Student: The target is an NfeD-like C-terminal domain-containing protein: MTPLIRYSLLQLPGLLLIASLGWWAWSSGWVSAGTAVALFLVWLLKDALLYPLYRPALERQVPCGGQALVGRHATVITALHPVGRVRVDGESWRARSAHGEPVPAGRGVRVIDAEGLTLTVEPID

The starting antibody Fv is: VH: QVQLVQSGAEMKKPGASVKVSCKASGYTITDYDMHWVRQAPGQGLEWMGWIHRGDGETNYAQKFQDWVTMTRDTSINTAYMELRLRSDDTAVYYCARLDIKGSYAYFDDWGQGTLVTVSS VL: DIQMTQSPSFLSASVGDRVTITCRASQGISSYLAWYQQKPGKAPKLLIYAASSLQRGVPSRFGGSGSGTEFTLTISSLQPEDFATYYCQQLYTLPWTFGPGTKVEIK

Tutor: All structures and effects on binding described here come from computational prediction, not from laboratory measurement.

Student: I number each chain sequentially, with HC for heavy and LC for light. If HC A105F and LC Y92T are made, does binding suffer?

Tutor: Yes, predicted binding suffers badly. In the starting design, LC Y92 rests against target T78 and A79, with a backbone hydrogen bond to A79, while HC A105 only grazes target P104. The variant has no reliable pose. Lost tyrosine packing or crowding by phenylalanine could be responsible.

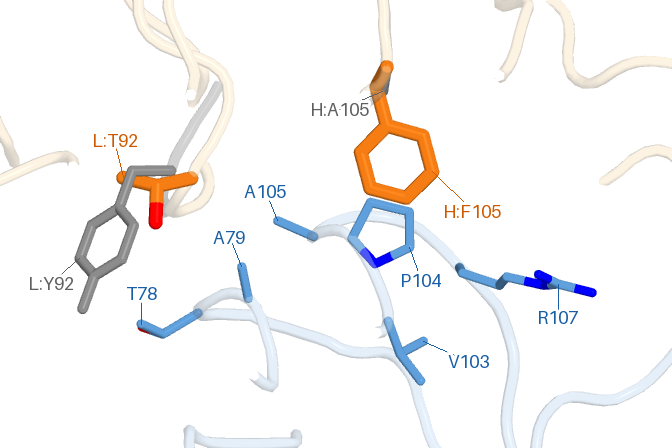
LC Y92T and HC A105F near target T78, A79 and P104, with old side chains gray, new ones orange and target residues blue. Only one of the repeated predictions is pictured each time, with dashes for its possible hydrogen bonds; the description keeps to bonds found in a majority of the models.

Student: Would swapping the starting design for HC A105L alone improve our hit?

Tutor: No, it is a predicted setback. Alanine's light touch on target P104 gives way to an uncertain pose. A larger side chain may be hard to accommodate in these surroundings.

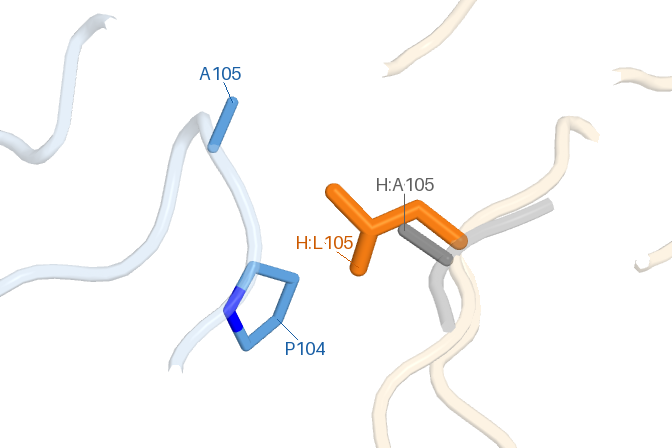
HC A105L beside target P104 and A105.

Student: Are HC D33E and HC G54F likely to make the binder stickier?

Tutor: No, modelled binding is about unchanged. HC position 33 loses its faint contact with target G106. HC F54 reaches target I124, where glycine has no lasting contact, and HC H52 gains a hydrogen bond to target T75. These additions bring no net benefit, so neither change stays.

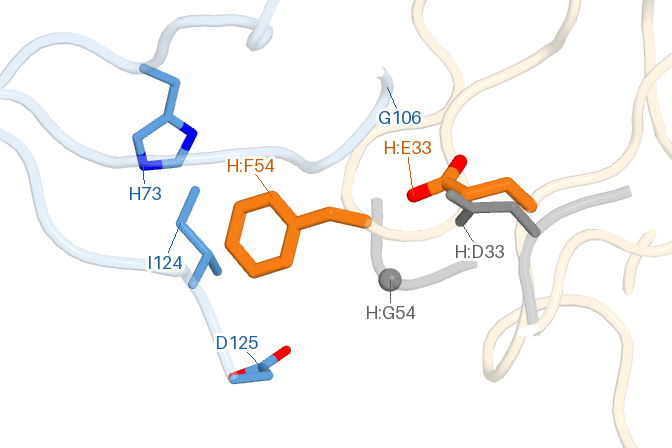
HC G54F and HC D33E with target H73, G106, I124 and D125.

Student: Should LC L94R be avoided?

Tutor: Yes, predicted binding drops sharply. LC L94 lies against target I77, and their backbones share a hydrogen bond. With arginine, the binder cannot be placed confidently. A long, charged side chain probably suits this hydrophobic spot poorly and may unsettle the backbone pairing.

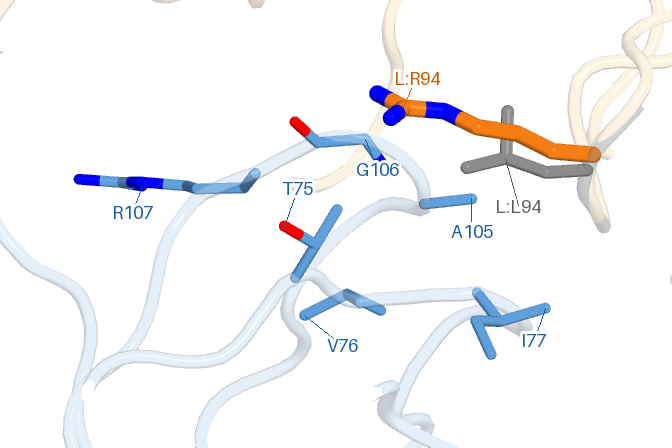
LC L94R near target T75, V76 and I77.

Student: If the next step makes HC D55S and HC S103D, does binding suffer?

Tutor: Yes, it is expected to suffer greatly. Beforehand, HC D55 brushes target H73 and HC S103 sits against target P102; afterward, no dependable pose emerges. Stripping water from a charged aspartate beside proline could be costly, but this step does not separate the changes.

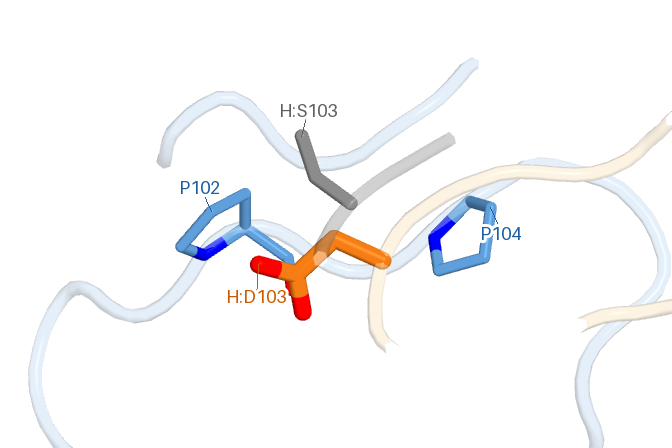
HC S103D beside target P102 and P104.

Student: Would moving to the LC Y92P variant improve our hit?

Tutor: No, it is a large computed setback, with no trustworthy pose. Proline removes the aromatic ring lying on target T78 and A79. It also restricts the backbone and lacks an amide hydrogen, which could disrupt the pairing with target A79.

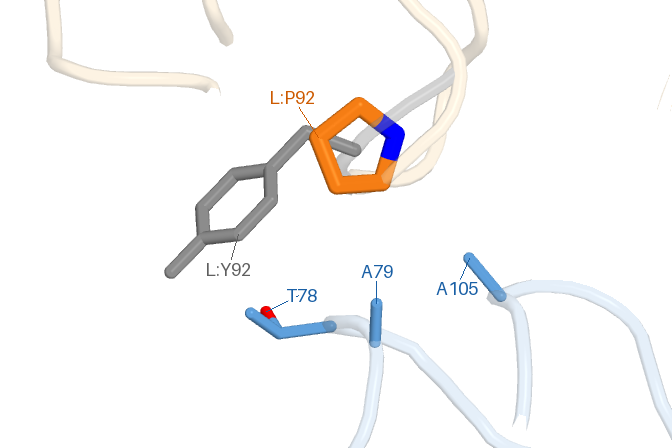
LC Y92P with target T78, A79 and A105.

Student: Is LC Y32K likely to make the binder stickier?

Tutor: No, it is predicted to be far less sticky. LC Y32 covers target A79, whereas the lysine variant has no clear placement. A flexible, charged chain presumably replaces a broad ring poorly against alanine's methyl group.

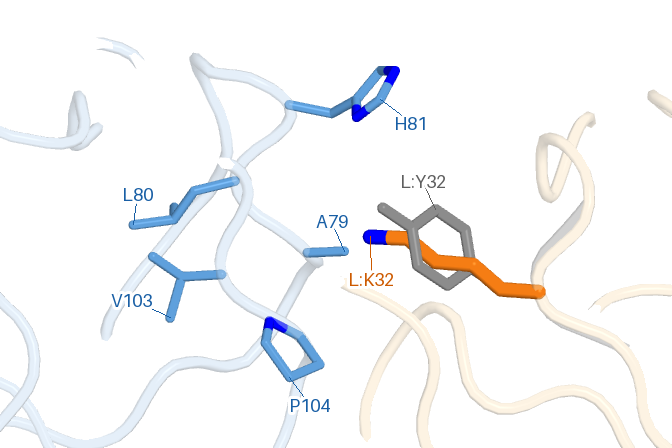
LC Y32K near target A79, H81 and P104.

Student: Should the pair LC S53K and LC W96F be avoided?

Tutor: Not necessarily; it is neutral in the prediction. LC position 53 makes no steady contact either way, and LC F96 meets target A105 as tryptophan does. HC H52 gains packing with target T75, HC R53 a hydrogen bond to the target G106 backbone, and LC Y32 packing with target P104. However, HC W50 leaves target G106, and HC N59 loses its hydrogen bond to target R87. These shifts may cancel out. The starting design remains the best design so far.

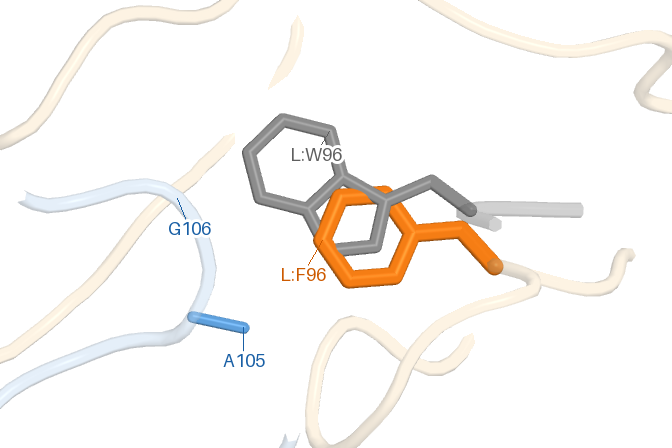
LC W96F beside target A105 and G106.

Student: If HC S103A is made, does binding suffer?

Tutor: No, predicted binding actually improves, and the change is kept. Both residues nestle against target P102, so the contact itself does not explain the gain. Plausibly, proline's nonpolar ring prefers a methyl group to a hydroxyl, which also fits the poor showing of the pair containing HC S103D.

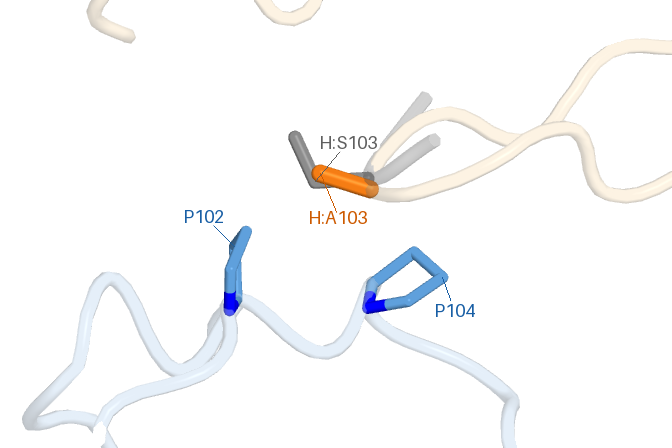
HC S103A beside target P102 and P104.

Student: Would swapping the best design so far for its HC H52R variant improve our hit?

Tutor: Yes, it is a modelled improvement, and it carries forward. Histidine has no steady contact in that design, while arginine hydrogen-bonds to target T75. Its longer reach probably brings a donor within easy range.

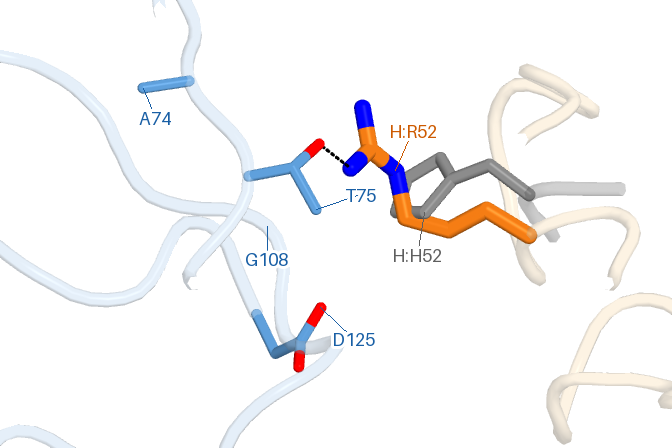
HC H52R with target A74, T75, G108 and D125.

Student: Are LC L91D and LC Y92F likely to make the binder stickier?

Tutor: No, it is expected to be much less sticky. LC F92 retains the packing with target T78 and the backbone bond to target A79, but no longer packs against A79. LC position 91 only skims target A105, before and after. Either the missing hydroxyl or a charge replacing hydrophobic leucine could be at fault, and both changes are dropped.

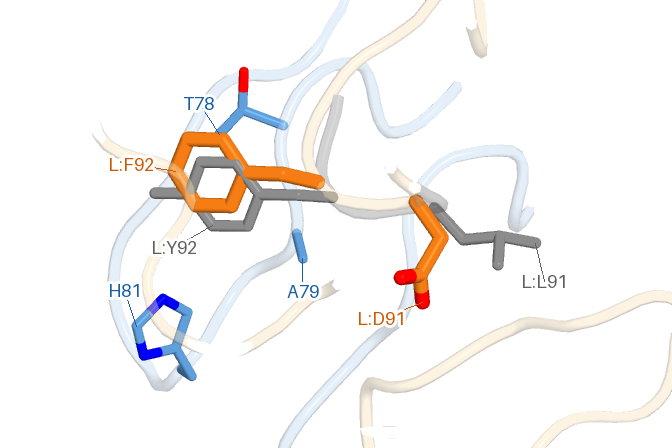
LC Y92F and LC L91D near target T78, A79 and H81.

Student: Should LC T93F be avoided?

Tutor: Yes, computed binding falls steeply. LC T93 hydrogen-bonds to the target I77 backbone and to target T78, against which it also fits. The variant has no convincing pose, probably because phenylalanine lacks the hydroxyl and needs much more room.

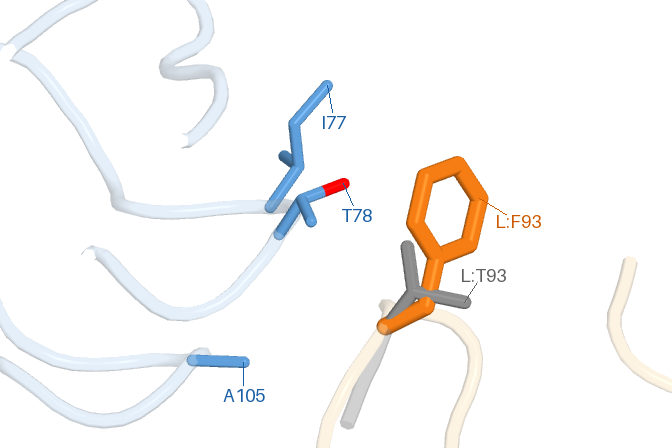
LC T93F with target I77, T78 and A105.

Student: If HC I100E and HC A105L are made together, does binding suffer?

Tutor: No, it improves in the prediction, and both are kept. HC position 100 trades packing against target P104 for a salt bridge with target R107, while HC L105 settles onto the proline that alanine only grazes. HC R52 also gains a hydrogen bond to the target G106 backbone, and HC R53 loses its packing with target D125. Leucine may fit now because isoleucine vacates that space, although the design also carries HC S103A and HC H52R, both absent when leucine is tried alone.

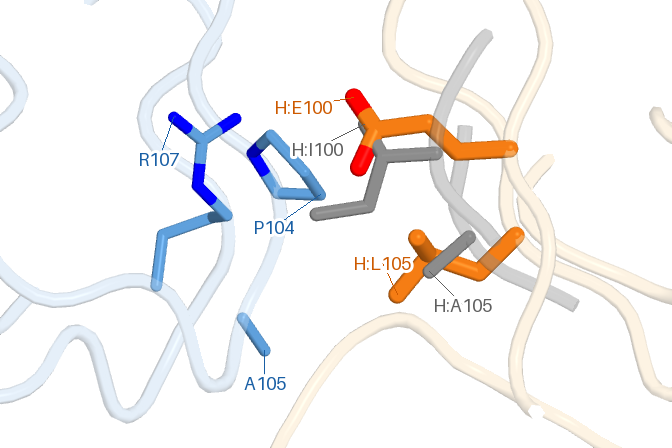
HC I100E and HC A105L near target P104, A105 and R107.

Student: Would adding LC W96F alone to the best design so far improve our hit?

Tutor: Yes, it is a predicted improvement, so it stays. Either ring rests on target A105, leaving the gain unexplained by contacts. The earlier neutral result involves LC S53K and a different heavy chain sequence, so context may matter.

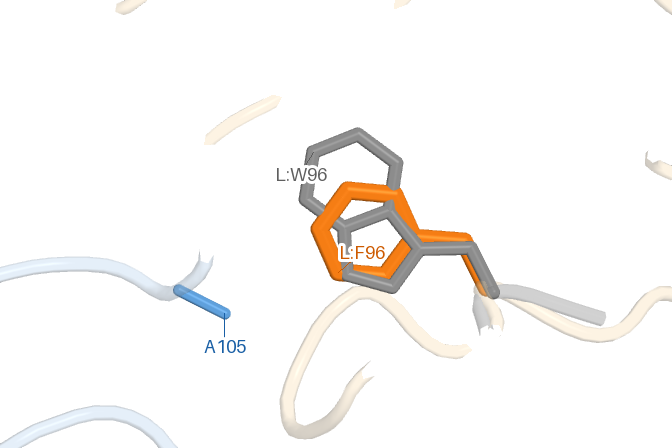
LC W96F beside target A105.

Student: Are HC W50F and LC S30V likely to make the binder stickier?

Tutor: Yes, it is modelled as stickier, and both carry forward. HC F50 preserves the contact with target G106, and LC V30 offers a nonpolar surface to target H81, which serine hardly reaches. HC R52 now lies along target R107 and G108, while HC E57 loses a hydrogen bond to target T75. Closer packing may explain the gain, but neither change can be credited alone.

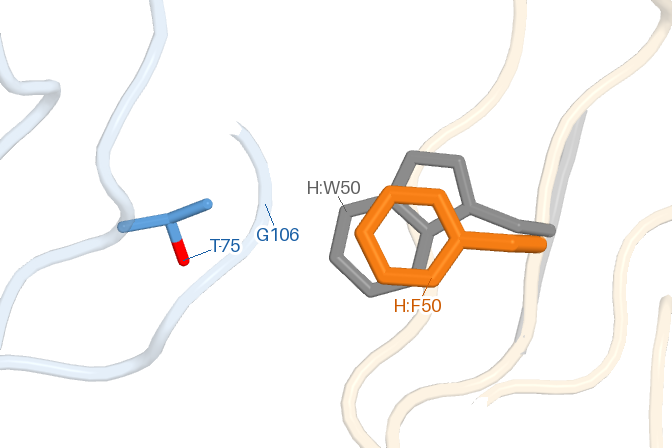
HC W50F near target T75 and G106.

Student: Should HC E100S be avoided?

Tutor: Not necessarily; predicted binding holds about steady. The salt bridge with target R107 dwindles to a glancing contact, suggesting that it adds little overall, perhaps because pairing charges costs them favorable contact with water. The best design so far keeps glutamate.

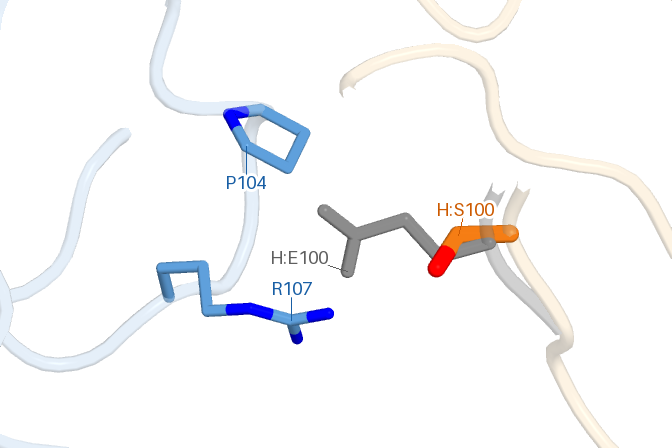
HC E100S with target P104 and R107.

Student: Which design comes out best overall?

Tutor: The one with HC W50F, H52R, I100E, S103A and A105L, plus LC S30V and W96F. It has a confidently modelled interface and is predicted to bind far better than the start: VH: QVQLVQSGAEMKKPGASVKVSCKASGYTITDYDMHWVRQAPGQGLEWMGFIRRGDGETNYAQKFQDWVTMTRDTSINTAYMELRLRSDDTAVYYCARLDEKGAYLYFDDWGQGTLVTVSS VL: DIQMTQSPSFLSASVGDRVTITCRASQGIVSYLAWYQQKPGKAPKLLIYAASSLQRGVPSRFGGSGSGTEFTLTISSLQPEDFATYYCQQLYTLPFTFGPGTKVEIK

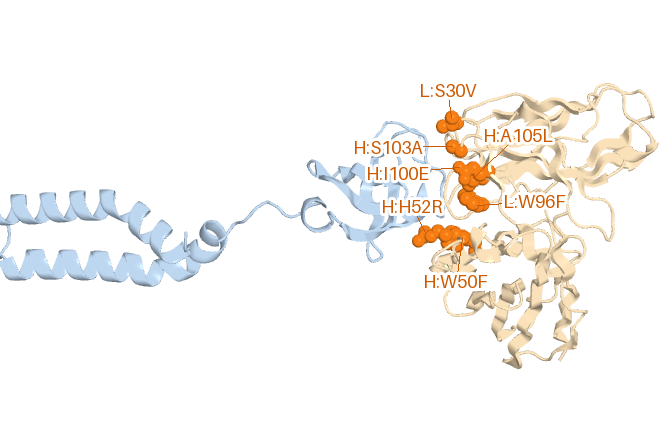
The whole final complex, with the target pale blue, the binder pale orange and side chains that differ from the start as orange spheres.

Student: What does this target want from a binder?

Tutor: The predictions favor preserving LC Y92, T93 and L94 along the target's I77 to A79 stretch, where backbone pairing combines with an aromatic ring, a small hydroxyl-bearing residue and a hydrophobic side chain. Nearby, they favor tyrosine at LC 32 against target A79 and H81.

Around target P102, P104 and A105, they favor nonpolar side chains of suitable size: alanine at HC 103, phenylalanine at LC 96, and leucine at HC 105, the last only in designs where HC I100 is also replaced. Arginine at HC 52 supplies hydrogen bonds to target T75 and G106. HC F50 and LC V30 are favored as a pair, while the charge at HC 100 appears optional.

They argue against charge at LC 32 or 94, proline at LC 92 and a bulky ring at LC 93. Aspartate at HC 103 or LC 91 also looks risky, though each appears only alongside another change.